The target is a four-helix bundle protein from Gemmatimonadota, and the sequence used may be one domain of it.

Target sequence: MSAFERLDAWKVCHELVLALHRFIKSLPDSQQDDALICDVMRAAILATAKIARGSGTHHRRMFQRCVDLAAGQLGELGYHLMMAREFGVLPPEKWKEFDALRGRAVFYTFKLYISLGVSPDAGTSPDTEGEGVRDP

Starting 63-residue minibinder: SDEDEEYLNELQEFLKDAQSYIDEYGSSDDDDDEDYLRTMRAFMAQLEEIAERLEEELEEEEQ

Computed backbone of the complex, before any changes:
């Protein structure tokens, strides 16, 4: 079992990807390649992948940054879902379903984000100089 | 539904705890803390919107 498979944030994001995939596969073939649908699926997959990537790092700050990037992808997903609904590609009941799943994904991603910001010490961290963000 | 009520309660309790954490963290004037707090506040804004929508749906179910 990969480390990310134990993360609730990853599990919820993964469930969202699977639900979106099932819906997309239920559409007529001509609609499956719609640009709005592709944008929806890409954003959901990238959010999930960012959490998985972060769990593979040895640096707490880099993990937390990956989780922040996942939150950004979940925000973009919200926009894409709205546009898909407004352009008539996504039925209103499906928009509600996927936006609720996105909300759960945001919730668990934020819980993970906060947990990575807590110092390993029980109290206030005494050392902040060496904690700069590092992007691999 | 009972699942939605449980979720809303968990979400609201989490938002309260997160706000307390931000208040404690926000006493620092470090630049790194400002970026972190901005990110946390952006998360909270999304969750507050989600919680508000869920509250409205639960009120409609009671009608």
């Amino acid at each position: 079992m990969s480390a990310f498979e134990r993360l609730d944030a990853w599990k919820v994001c993964h469930e969202l990807v699977l639900a979106l995939h099932r819906f997309i596969k239920s559409l007529p073939d001509s609609q499956q390649d719609d640009a709005l649908i592709c944008d929806v699926m890409r954003a959901a997959i990238l959010a999930t992948a960012k959490i998985a990537r972060g769990s593979g790092t040895h640096h707490r700050r880099m993990f937390q940054r990956c989780v922040d990037l996942a939150a950004g992808q979940l925000g973009e997903l919200g926009y894409h879902l709205m546009m898909a609904r407004e352009f008539g590609v996504l039925p209103p009941e499906k928009w509600k379903e996927f936006d609720a799943l996105r909300g759960r994904a945001v919730f668990y991603t934020f819980k993970l984000y906060i947990s990575l910001g807590v110092s390993p010490d029980a109290g206030t961290s005494p050392d902040t100089e060496g904690e700069g963000v590092r992007d691999p | 539904s009972d699942e939605d009520e449980e979720y809303l309660n968990e979400l609201q309790e989490f938002l309260k705890d997160a706000q307390s954490y931000i208040d404690e963290y926000g006493s620092s004037d470090d630049d790194d803390d400002e970026d972190y707090l901005r990110t946390m506040r952006a998360f909270m804004a999304q969750l507050e919107e989600i919680a508000e929508r869920l509250e409205e749906e639960l009120e409609e179910e009671e009608q």

The site was a mostly helical surface centred on target V106, F107, F110, Y113 and I114, with charged residues such as D68, D99, R102 and R104 around it. The binder laid two helices across this surface. All structures and outcomes here were computed rather than measured, with each effect judged by comparing predicted interfaces. Each step started from the baseline, the best design up to that point.

## Step 1: R53->K/E57->Y

On binder helix 2, R53 formed a salt bridge with target D99 near target R102, and E57 grazed target K96. In predicted binding, the pair was neither a gain nor a loss, so the baseline stood. Lysine kept the bridge and tyrosine found no steady partner, which probably explains the tie.

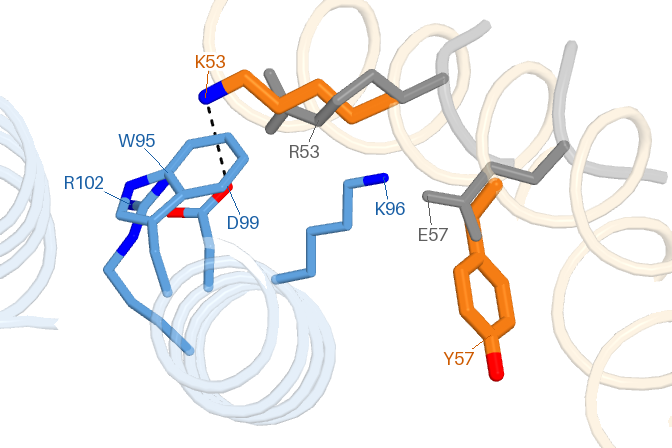
R53->K/E57->Y beside target K96, D99 and R102, with old side chains gray, new ones orange and target residues blue. Dashes in these pictures mark polar contacts in a single prediction; the text counts only contacts that most of the models share.

## Step 2: F14->R

Binder F14, on helix 1, lay against target F107, F110, K111 and I114. I'd call the mutation a predicted loser for binding, and it was dropped. The variant had no reliable placement on the target, plausibly because a charge is costly to bury among those mostly nonpolar neighbours, especially beside a lysine.

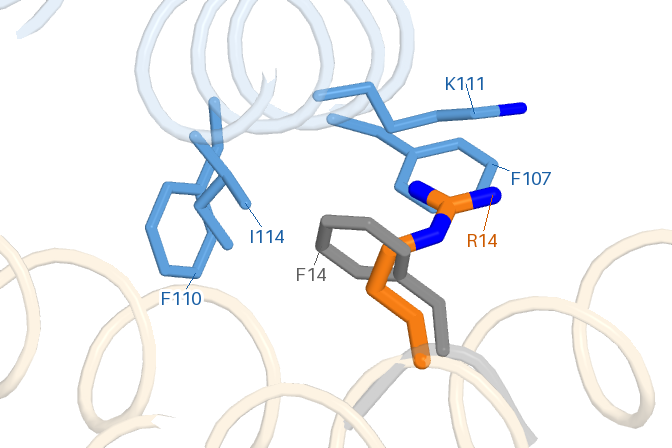
F14->R laid onto the baseline pose, with target F107, F110, K111 and I114.

## Step 3: Y7->N/L11->S/F14->E/M40->A

Binder Y7, L11 and F14 on helix 1 all touched target F107, while M40 on helix 2 met target F110, Y113 and I114. Set against the baseline, the variant was inferior in modelled binding and was discarded. Its pose was uncertain. Losing so much nonpolar surface was the likely cause, though no single mutation could be blamed.

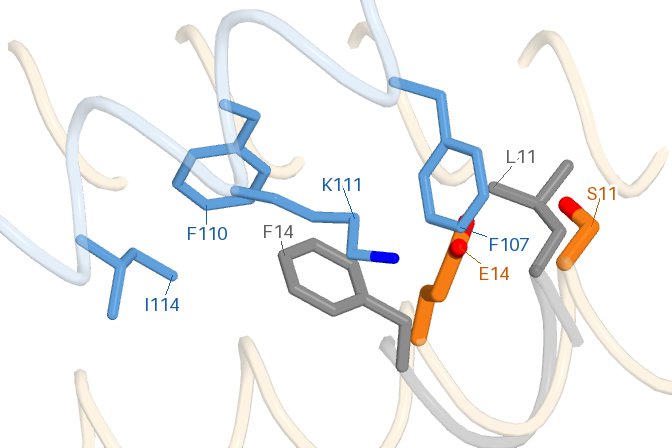
F14->E and L11->S laid onto the baseline pose, with target F107, F110, K111 and I114.

## Step 4: Y7->F

Binder Y7 rested on target R104 and F107 and hydrogen-bonded to the R104 backbone. Computationally, the mutant bound more favorably and became the baseline. Phenylalanine kept both packing contacts without the hydrogen bond, and binder D4 gained a salt bridge to target R104. The ring apparently mattered more than the hydroxyl, whose removal may have let helix 1 settle better.

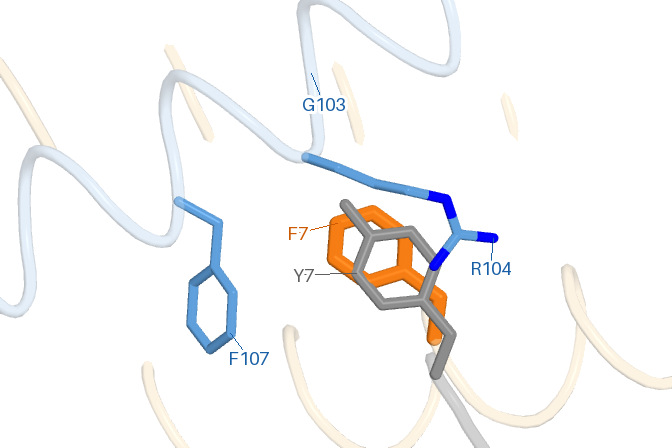
Y7->F beside target G103, R104 and F107.

## Step 5: F7->L/Y36->N

Binder F7 covered target R104 and F107, and Y36 on helix 2 touched target Y113 and G117. The variant was predicted to lose affinity and was not kept. No dependable pose emerged. Removing rings at both ends of the interface may have loosened it, but the two effects were not separated.

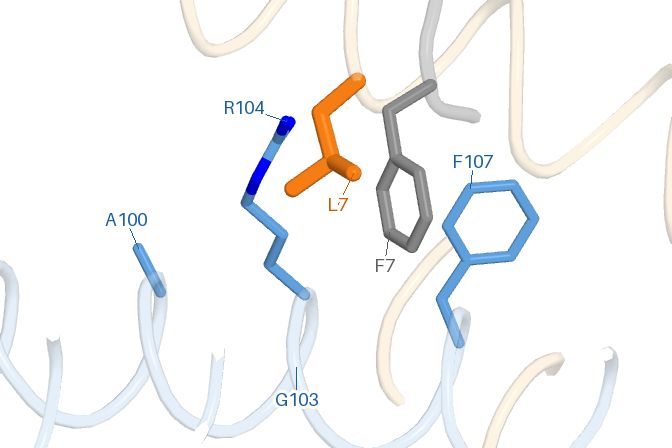
F7->L beside target G103, R104 and F107.

## Step 6: E3->H/F43->I

Binder E3, early in helix 1, only brushed target R104, while F43 on helix 2 sat among target A71, T109, F110 and Y113. Introducing the pair decreased computed affinity, leaving the baseline in place. Histidine gained packing and a hydrogen bond with target R104, but isoleucine no longer reached target T109. Poorer filling of the central pocket may have outweighed a gain at the edge.

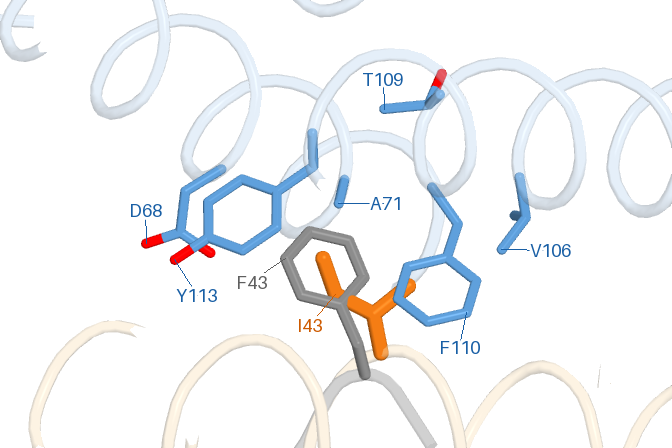
F43->I among target A71, T109, F110 and Y113.

## Step 7: F7->M/D32->L/F43->L/E57->D

Binder F7 lay on target R104 and F107, and binder F43 filled the pocket by target F110. Toward the ends of binder helix 2, D32 skimmed target R61, and E57 skimmed target W95 and K96. In predicted binding this was a large setback, and it was rejected. The binder could not be placed with confidence. Losing two well-packed rings seemed a likelier cause than the peripheral changes.

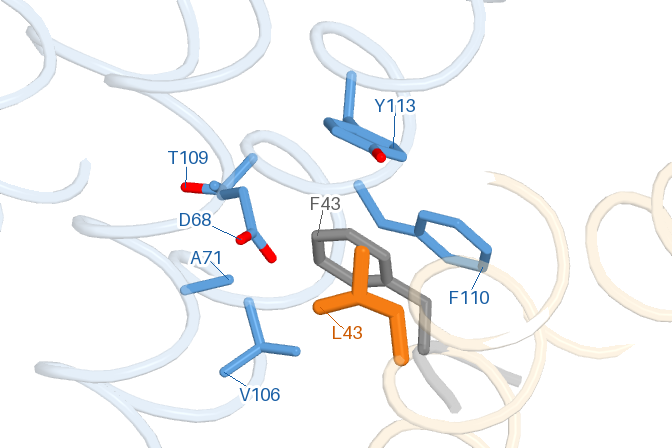
F43->L among target A71, T109, F110 and Y113.

## Step 8: F7->P/L11->D/T39->I

Binder F7 and L11 both leaned on target F107, and T39 on helix 2 hydrogen-bonded to target Y113. I'd count this set as a loss for modelled binding, and the baseline stayed. With no trustworthy pose, the reasons were conjecture: proline can disrupt a helix, aspartate is a poor partner for a phenyl ring, and isoleucine lacks threonine's hydroxyl.

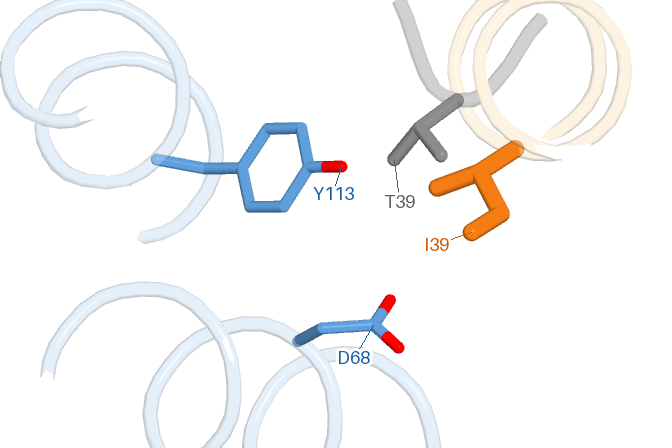
T39->I beside target D68 and Y113.

## Step 9: E10->M/I50->W/R53->Y

Binder E10 on helix 1 touched target F107. On helix 2, I50 covered target G103 and V106, and R53 paired with target D99. Compared with the baseline, predicted binding was inferior, and the set was dropped. The pose was unresolved. Tryptophan may have been too bulky, and tyrosine could not replace the salt bridge.

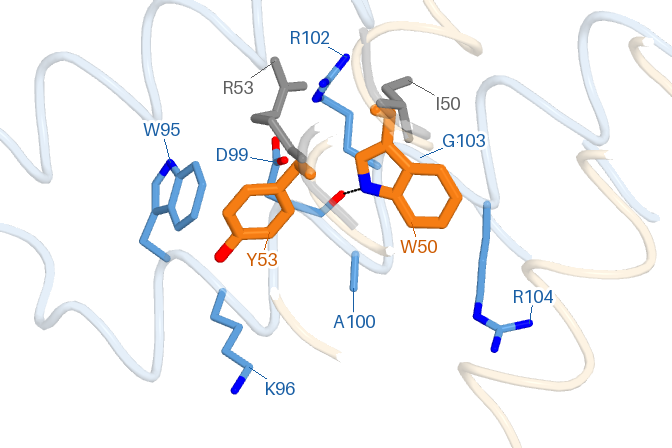
I50->W and R53->Y near target D99, A100, R102 and G103.

## Step 10: M40->I

Binder M40, on helix 2, nestled against target F110 and I114. Computationally, the mutant bound comparably to the baseline, so methionine stayed. Isoleucine made the same contacts, although binder F14 lost touch with target I114. Either nonpolar shape seemed adequate here.

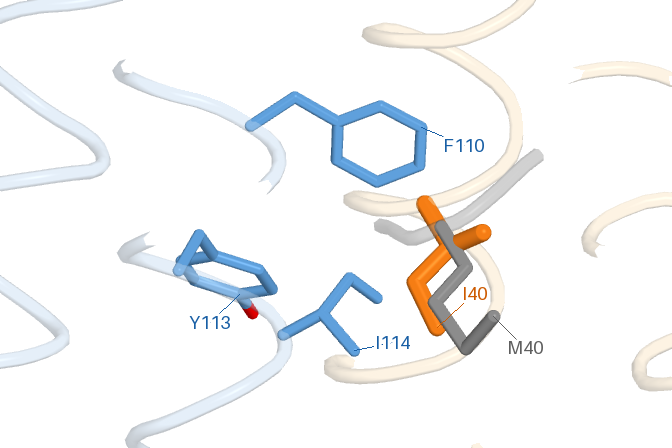
M40->I beside target F110, Y113 and I114.

## Step 11: I50->N

Binder I50 lay over target G103 and V106. The variant was expected to lose affinity and was set aside. Asparagine made only glancing contact with target R102 and G103. Glycine leaves a shallow hollow on a helix, and a small polar side chain probably covered it poorly.

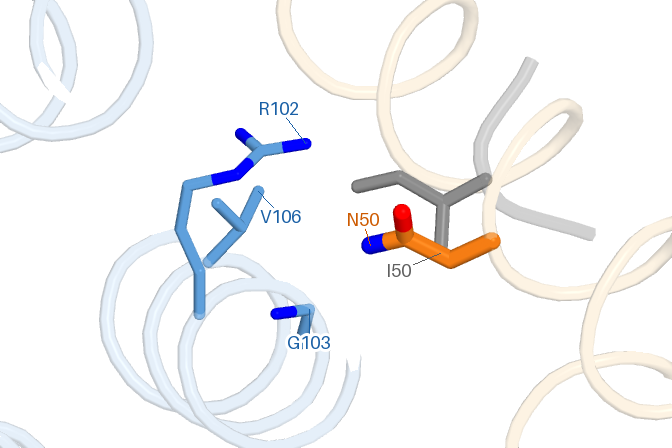
I50->N beside target R102, G103 and V106.

## Step 12: F14->L

The ring of binder F14 contacted target F107, F110, K111 and I114. Introducing leucine increased predicted affinity, giving a new baseline. It kept all those partners except I114, and binder Y36 picked up target Q64. Taken with the arginine result, this suggested that the position needed nonpolar character, with leucine fitting more easily than a ring.

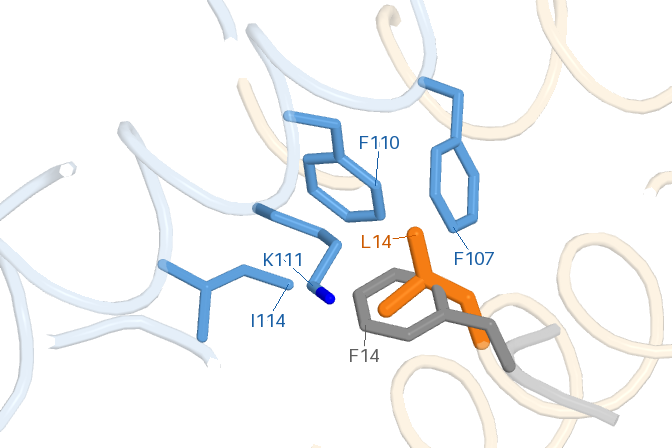
F14->L among target F107, F110, K111 and I114.

## Step 13: Y36->R/Q46->M

On binder helix 2, Y36 touched target Q64, Y113 and G117. Binder Q46 lay on target V106 and hydrogen-bonded to target R102 and the G75 backbone. In modelled binding, the pair was an improvement and was carried forward.

Methionine kept only the contact with target V106, arginine came close to the like charge of target R61, and binder T39 gained a hydrogen bond to target D68. Methionine may suit a valine neighbour better, but these contacts did not readily explain the gain.

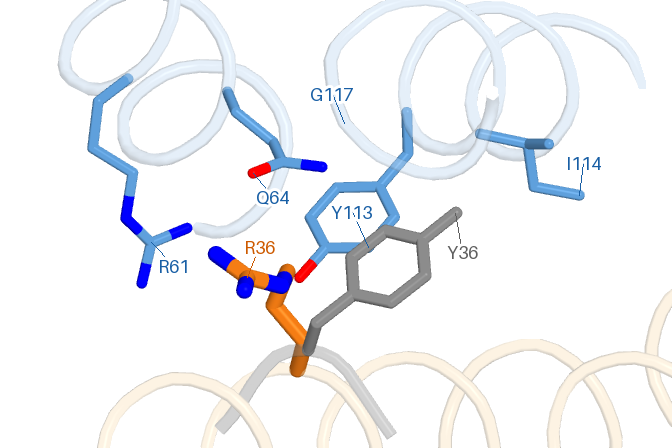
Y36->R near target R61, Q64, Y113 and G117.

## Step 14: A18->G/D35->E/F43->Y/I50->F

Binder A18 on helix 1 touched target F110. On helix 2, D35 had no steady partner, F43 occupied the central pocket, and I50 covered target G103. I'd call the combination a predicted winner for binding, and it became the baseline.

Tyrosine kept the pocket contacts, added target V106 and hydrogen-bonded to the backbone of target V67. The longer glutamate formed salt bridges with target R61 and R65, despite sitting near target D68. Phenylalanine spread across target A100 and G103, while glycine scarcely reached target F110. Binder D32 also paired with target R65. Any of the added contacts could have contributed.

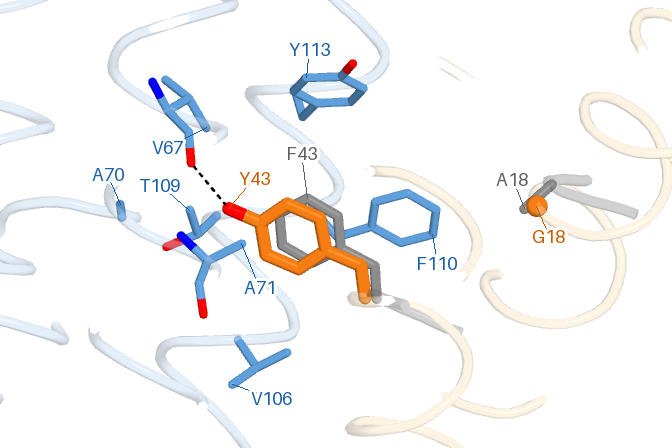
F43->Y and A18->G with target V67, A71, F110 and Y113.

## Step 15: L11->A/D32->E/Y43->F/L47->V

Binder L11 touched target F107, D32 paired with target R65, and Y43 bonded to the target V67 backbone. Binder L47 on helix 2 spanned target V106, F107 and F110. Set against the baseline, the variant was far inferior in computed binding and was rejected.

Alanine and glutamate kept their partners, but phenylalanine lost the hydrogen bond and target V106, and valine hardly reached leucine's neighbours. Binder E35 also lost its bridge to target R65. A loosened core was the likely cause, though no mutation was isolated.

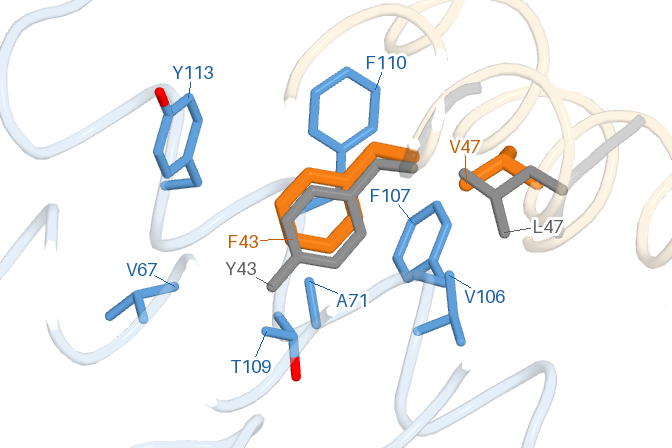
Y43->F and L47->V with target V67, V106, F107 and F110.

## Step 16: D17->Q/T39->A/R53->K

Binder D17 on helix 1 had no lasting contact. Binder T39 touched target Y113 and hydrogen-bonded to target D68, and binder R53 paired with target D99. Computationally, the variant bound more favorably than the baseline and replaced it.

Glutamine grazed target I114, alanine kept threonine's packing without its hydrogen bond, and lysine kept the salt bridge. Binder Y25 and F50 gained contacts with target P120 and R104, respectively. A small shift in seating may have helped, since the mutated residues' own contacts explained little.

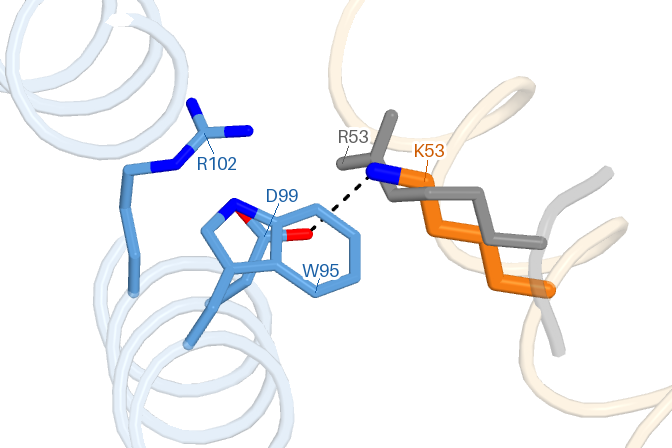
R53->K beside target W95, D99 and R102.

## The resulting design

The design from step 16 was the best overall, with a confidently modelled interface and far better predicted binding than the start.

Final sequence: SDEDEEFLNELQELLKQGQSYIDEYGSSDDDDDEERLRAMRAYMAMLEEFAEKLEEELEEEEQ

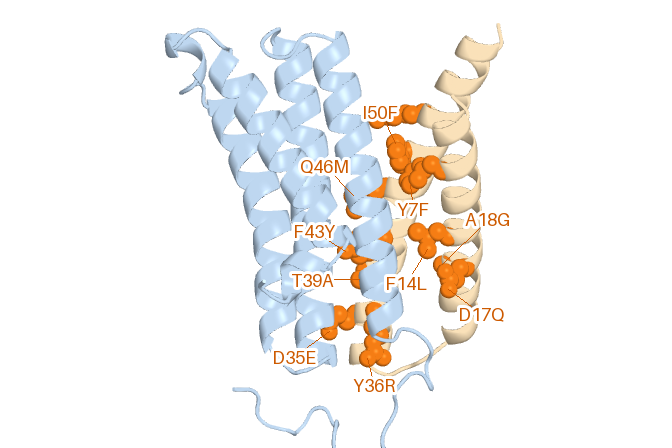
The whole final complex, with the target pale blue, the binder pale orange and side chains that differ from the start as orange spheres.

The predictions favored a nonpolar core over target V106, F107, F110 and Y113. On binder helix 1, F7, L11 and L14 carried it, and single mutations supported phenylalanine at 7 and leucine at 14. On binder helix 2, they favored methionine or isoleucine at 40 and a sizeable nonpolar residue at 50. Binder Y43, bonded to the target backbone, and L47 also appeared central, flanked by M44 and M46, although positions 43 and 47 changed only alongside others.

At the rim, the favored designs put acids at binder 4, 32 and 35 opposite target arginines, and a base at binder 53 opposite target D99. The predictions argued against a charge at binder 14 or a small polar residue at binder 50 and, less directly, against shrinking the side chains at binder 7, 11, 43 and 47.